The binder covers a strand and neighboring helices on its target, a RelE/ParE family toxin from a type II toxin-antitoxin system in Alphaproteobacteria. This surface mixes hydrophobic side chains with charged ones, many of them positive.

Target sequence: MQIKFLDETKADLRWFKQYYSQVFPAGRTKADQQYRSLLILLKSQPSVGHLDEEWPGVFEYALPGIPFTVLYRFNDQTIEIMRLYDQRSEFSNNRKS

Starting minibinder, 63 residues: QDNDRLIVFFEYDEETGTTTIYFYDEKNGITIVFEATDPEEFRDIIDFIKDFYPDFRVIYRFP

A model of the two together, with the target as the first chain:
């Protein structure tokens, strides 16, 4: 099973790392655990998320206990991570750029 | 085990000028995939992923 991060996630990942290194470093251990657990979960249960209201075939999964949500889609061979966005920023702004 | 491994390897596509970066988490059977077209982006991707695998032995494979 491949988990491919699309180009749009590069800025998301940069913010994710910056957030837990500079803004809320106390939360880093939990965030690291949630990130790795997410990959294992998506491999075994790719339909775990909620279907997105605007994008056909796109799922949303809120990472437990941290303010980040993954947008993804999948087929039999690949899970494509489309976004890993900060819920609070997306709540205040258009979350799909 | 002491030998949890993250195997990193690359594939260059001459048609697009794109390098595909593969991170193989051997323990969990997961391959993480990114694409990069410039060296700074390439370095940033590797640094990002290694930060999420601090206890894994990182092994680079070259063709």
């Amino acid at each position: 099973m491949q988990i491919k991060f699309l180009d749009e996630t590069k800025a998301d990942l940069r913010w994710f790392k910056q957030y837990y290194s500079q803004v809320f470093p106390a939360g880093r251990t939990k965030a690291d655990q949630q990130y790795r657990s997410l990959l294992i979960l998506l491999k075994s249960q790719p339909s775990v998320g909620h279907l997105d209201e605007e994008w056909p075939g796109v799922f949303e999964y809120a990472l437990p206990g941290i303010p980040f949500t993954v947008l993804y889609r999948f087929n039999d061979q690949t899970i494509e991570i489309m976004r890993l966005y900060d819920q609070r920023s997306e709540f205040s702004n258009n979350r799909k750029s | 085990q002491d030998n949890d491994r993250l195997i990193v390897f690359f594939e260059y596509d001459e048609e697009t000028g794109t390098t595909t970066i593969y991170f193989y988490d051997e323990k969990n059977g997961i391959t993480i995939v990114f694409e990069a077209t410039d060296p700074e982006e390439f370095r940033d991707i590797i640094d990002f992923i290694k930060d999420f695998y601090p206890d894994f032995r990182v092994i680079y494979r070259f063709p």

All structures and binding changes here are computed predictions, with nothing measured in the lab. The binder's third strand pairs with the target's strand at I3 and F5, while its first helix lies against the target's helices. Every substitution is in the binder, and each variant is compared with the parent sequence, the best design so far.

What happens to affinity with E41R and F48H? In the binder's helix, E41 forms a salt bridge with target K10, and F48 rests on target L13 and K17.

Result: Predicted affinity falls sharply. R41 puts a positive charge beside target K10, and H48 keeps only the contact with L13. Charge repulsion and reduced packing may both contribute.

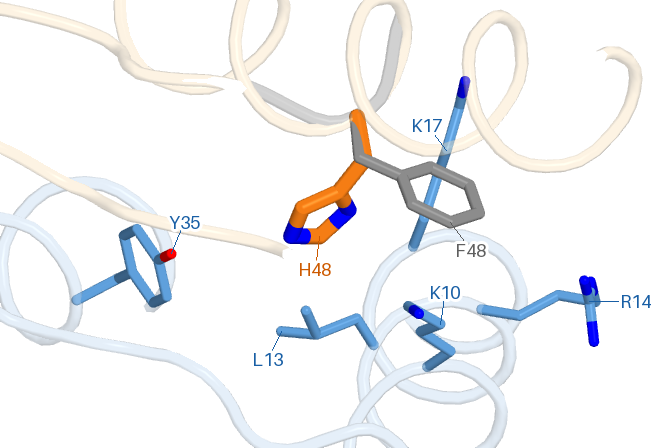
F48H near target L13 and K17, with the old side chain gray, the new one orange and target residues blue. In every panel, a dashed line is a polar contact in that particular model; the description keeps to bonds found in a majority of the models.

Are I30E, F34K and D47A an upgrade? On the binder's strand, I30 meets target I3, L39, I40 and K43, and F34 meets target F5 and L13. Helix residue D47 grazes target K17.

Result: No, they are a large predicted downgrade. The binder cannot be placed reliably, so its new contacts are unknown. Two charges entering largely hydrophobic sites are a plausible cause.

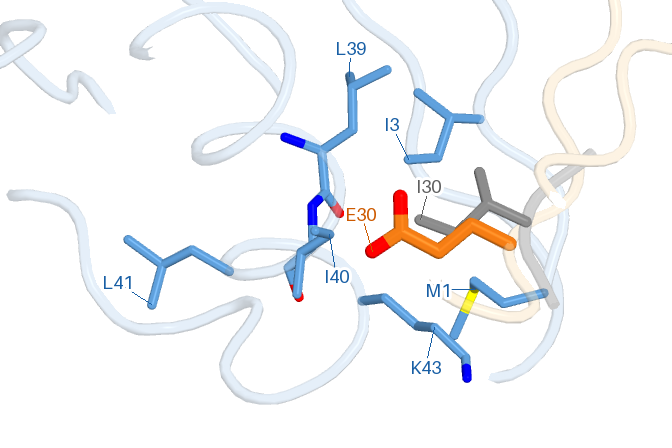
I30E, overlaid on the parent's pose, near target I3, L39, I40 and K43.

What is the effect of F34V and A36D, both on the strand? F34 lies against target F5 and L13, while A36 just reaches target K10.

Result: Negative, as modelled. V34 only brushes target F5 and K10, probably leaving the site underfilled. D36 gains a backbone hydrogen bond to target K10 but sits near the negative target D7.

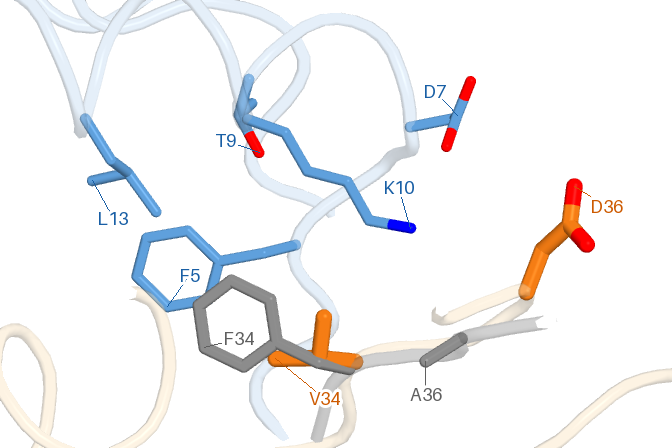
F34V and A36D with target F5, D7, K10 and L13.

Are V33E, E41G and F52M good or bad news? Strand residue V33 touches target Q2 and K4. In the helix, E41 pairs with target K10, and F52 contacts target F16, D32, Y35 and R36.

Result: Bad news, as predicted binding suffers. E33 preserves the strand pairing, but G41 loses target K10, and M52 settles against target Y35, R36 and L39. New salt bridges from binder D44 and D47 to target K17, replacing that from D51, apparently cannot compensate.

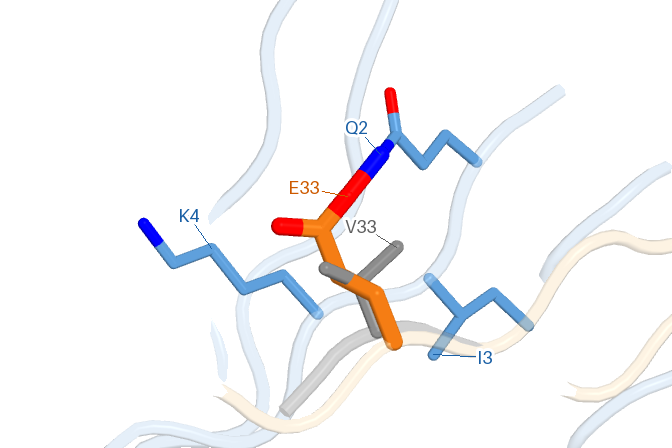
V33E beside target Q2, I3 and K4.

How does affinity respond to I32T and D51S? Strand residue I32 sits against target F5 and L39, and helix residue D51 forms a salt bridge with target K17.

Result: Predicted affinity rises, and this variant becomes the parent sequence. T32, branched like isoleucine, keeps both contacts and adds target I3. S51 hydrogen-bonds to target K17, and binder F52 gains target L13 and K17. The smaller side chains may let the surfaces fit better, though neither can be credited alone.

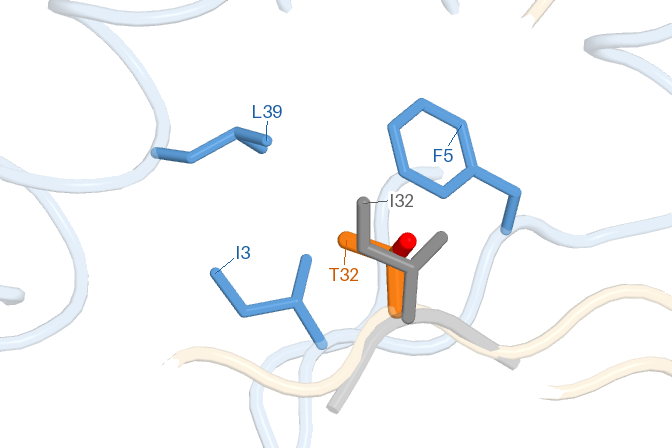
I32T among target I3, F5 and L39.

Do F34Y and E41R improve on this parent sequence? F34 contacts target F5 and L13, and E41 pairs with target K10.

Result: No, predicted binding is much weaker. Y34 hydrogen-bonds to target Y35 but leaves L13, while R41 loses the salt bridge and approaches the positive target R14. Either the added hydroxyl or the reversed charge could be responsible.

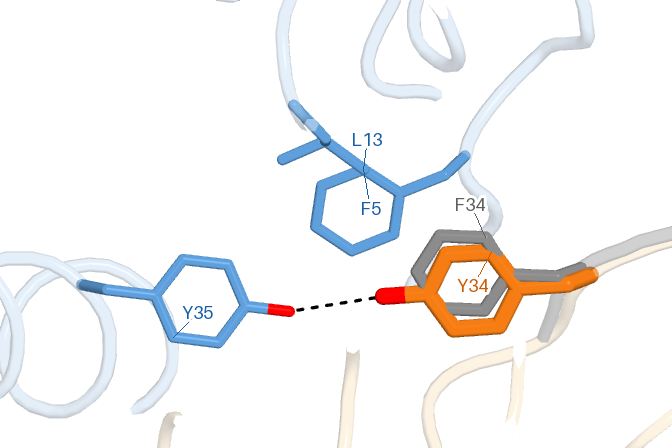
F34Y with target F5, L13 and Y35.

What effect do E35G and E41H have? Strand residue E35 forms a salt bridge with target K4 and a backbone hydrogen bond with target K10, the partner of binder E41.

Result: The predicted effect is negative. G35 only skims target D7, and H41 makes no lasting contact. Losing two salt bridges probably outweighs any relief of repulsion between binder E35 and target D7.

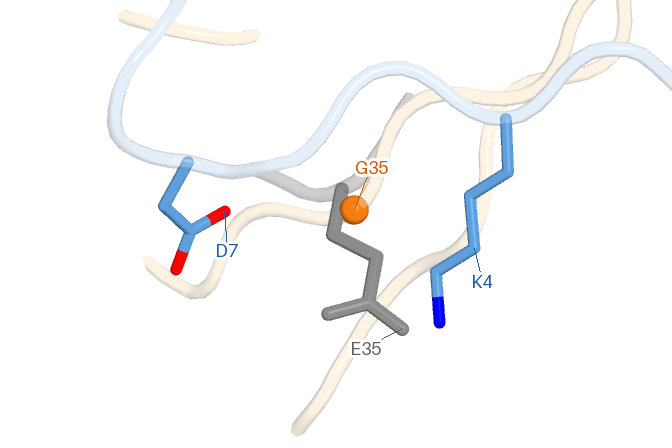
E35G near target K4 and D7.

Do N28I and E41Y help or hurt? Loop residue N28 touches target I40 and makes a backbone hydrogen bond to target K43, while E41 pairs with target K10.

Result: They hurt predicted binding badly. I28 keeps the loop's contacts. Y41 still leans on target K10 but cannot form a salt bridge, a likely cost. Hydrogen bonds from binder E35 and S51 also disappear.

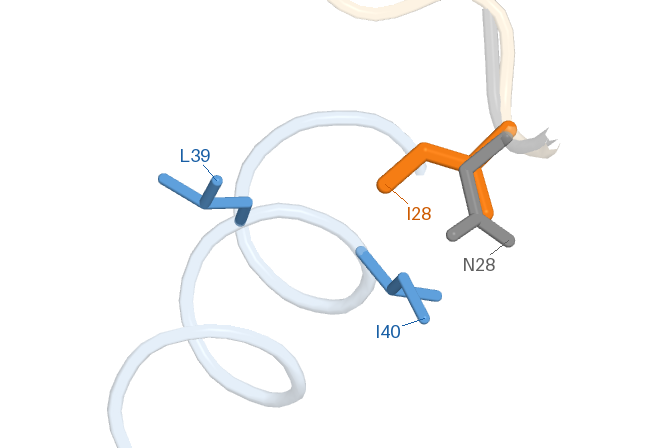
N28I beside target L39 and I40.

What happens to affinity with E41L and S51P, both in the helix? E41 offsets the charge of target K10, and S51 hydrogen-bonds to target K17.

Result: Computed affinity falls. L41 scarcely reaches target K10, and P51 only brushes target K17, R28 and D32. Both polar interactions are gone, and proline may also distort the helix.

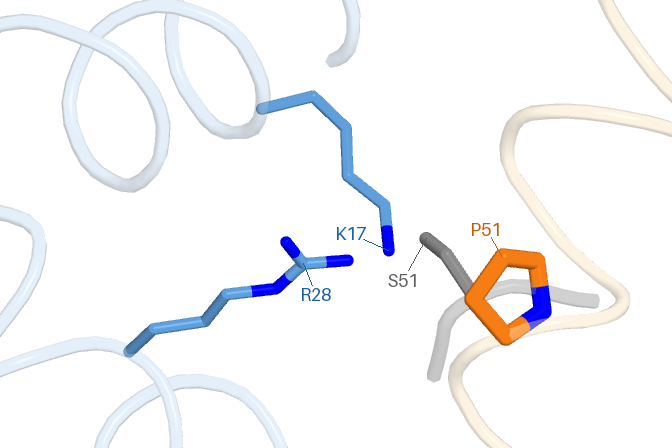
S51P near target K17 and R28.

Are N28I and S51Y an upgrade? N28 contacts target I40 and K43, and the small S51 bonds to target K17.

Result: No, they are a steep downgrade in predicted binding. I28 adds target L39 but loses the bond to K43. Y51 spreads across target K17, Y20, S21 and R28, while binder F48 and F52 lose target R14 and L13, respectively. The bulky ring may gain its contacts at its neighbors' expense.

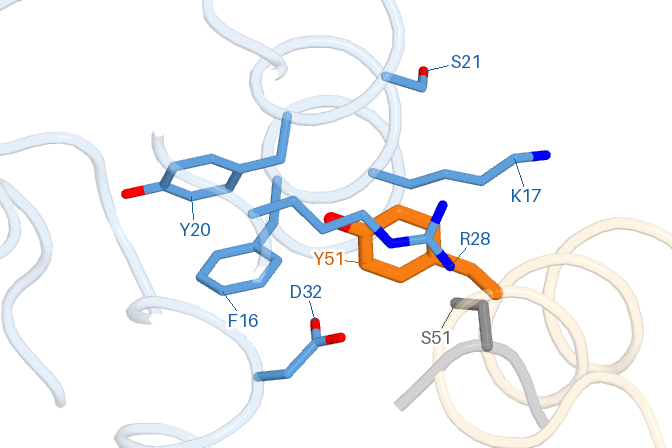
S51Y with target K17, Y20, S21 and R28.

What is the effect of V33P, F48Y and S51R? The V33 backbone pairs with target I3 and F5, F48 now rests on target R14, and S51 bonds to target K17.

Result: Strongly negative in the prediction, with no dependable bound arrangement. Proline lacks the backbone NH used in strand pairing, and R51 may repel target K17, but there are no reliable contacts to confirm either idea.

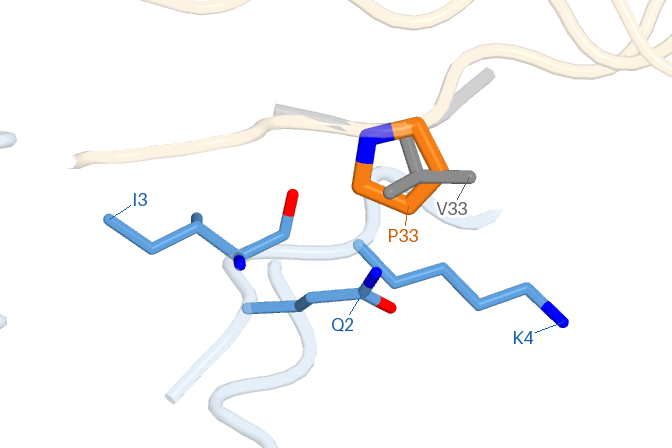
V33P, overlaid on the parent's pose, beside target Q2, I3 and K4.

Are E35W and I49K good or bad news? E35 forms a salt bridge with target K4, and helix residue I49 lightly touches target Y35.

Result: Bad news, as modelled binding suffers greatly. W35 lies on target K4 without the charge pairing, and K49 hydrogen-bonds to target Y35. The lost salt bridge may matter, and lysine may unsettle the binder's helix, where F48, S51 and F52 each lose a contact.

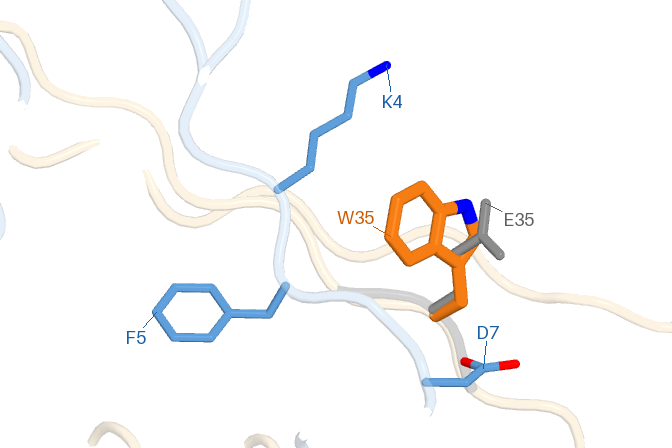
E35W near target K4, F5 and D7.

How does affinity respond to V33I, D44E and F48L? The V33 side chain touches target Q2 and K4. In the helix, D44 hardly reaches target R14, on which F48 rests.

Result: Predicted affinity rises, and all three substitutions enter the parent sequence. I33 retains the strand contacts, the longer E44 forms a salt bridge with target R14, and L48 fits against target L13, R14 and K17. Binder I45 and F56 also gain contacts. Better reach and fit probably help, although the individual contributions cannot be separated.

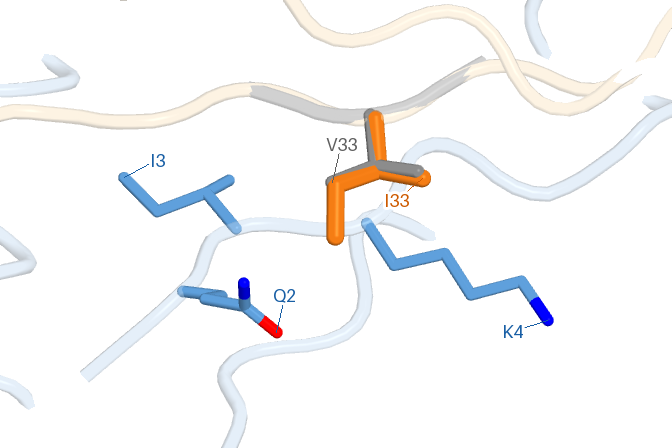
V33I alongside target Q2, I3 and K4.

Are E15K and T37H an upgrade? Both original residues sit in binder loops and have no consistent contact with the target.

Result: No, the prediction is a sideways move, so the parent sequence stays. K15 still makes no steady contact. H37 touches and hydrogen-bonds to target D7, perhaps gaining little because the bond competes with water.

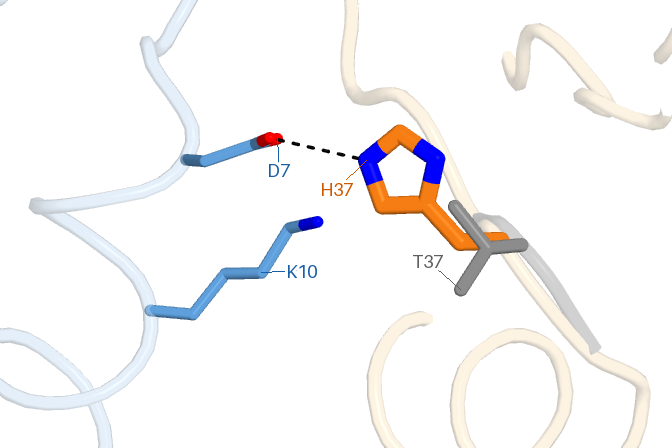
T37H near target D7 and K10.

What effect do L48A, Y53E and P54V have? L48 lies against target L13, R14 and K17. In the following loop, Y53 rests on target Y35 and R36, and P54 skims target D32 and R36.

Result: The computed effect is strongly negative. A48 only grazes target K17, E53 keeps target Y35 but loses R36, and V54 makes only faint contact. Reduced packing at two sites is the likely cost.

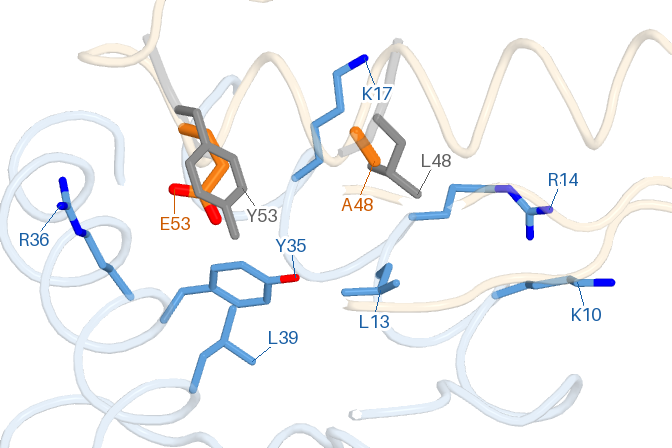
Y53E and L48A with target L13, R14, K17, Y35 and R36.

Do G29P, F34M and E41L help or hurt? Strand residue G29 makes a backbone hydrogen bond to target K43, F34 contacts target F5 and L13, and E41 pairs with target K10.

Result: They hurt predicted binding severely, leaving the binder's placement uncertain. Proline may strain the backbone, while the other substitutions remove an aromatic ring and a complementary charge.

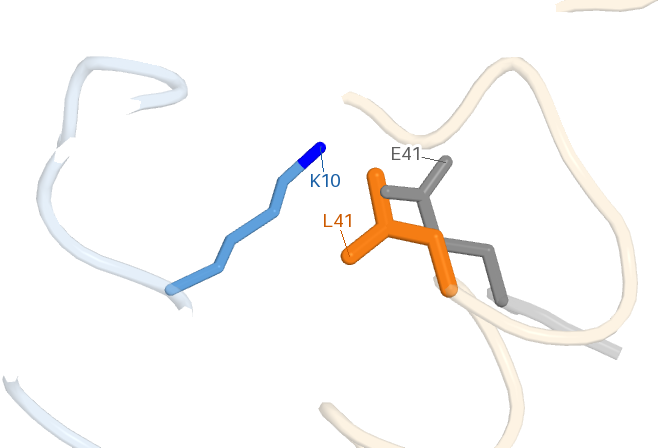
E41L, overlaid on the parent's pose, near target K10.

The best design carries I32T, V33I, D44E, F48L and D51S, and is predicted to bind far better than the start.

Final sequence: QDNDRLIVFFEYDEETGTTTIYFYDEKNGITTIFEATDPEEFREIIDLIKSFYPDFRVIYRFP

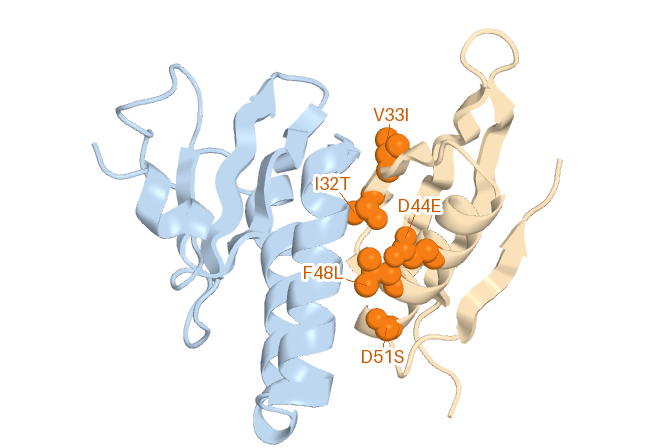
The final complex, with the target pale blue, the binder pale orange and side chains that differ from the start as orange spheres.

The predictions favor a binder whose backbone at positions 31 and 33 pairs with target I3 and F5. Along that strand, hydrophobic I30, compact T32 and aromatic F34 cover target I3, F5, L13, L39 and I40, while branched I33 lies against target Q2 and K4. Glutamates at binder positions 35, 41 and 44 meet target K4, K10 and R14, respectively. Leucine at 48, a small polar residue at 51 and aromatic rings at 52 and 53 complete the fit against the target's helices.

The predictions disfavor charges at binder positions 30 and 34, proline in the pairing strand, proline or bulky residues at 51, and trimming 34 or 48 until their packing is lost. Every variant replacing F34 or E41 fares worse, making these sensible residues to keep. Because substitutions always come in groups, each preference for a single position remains an inference.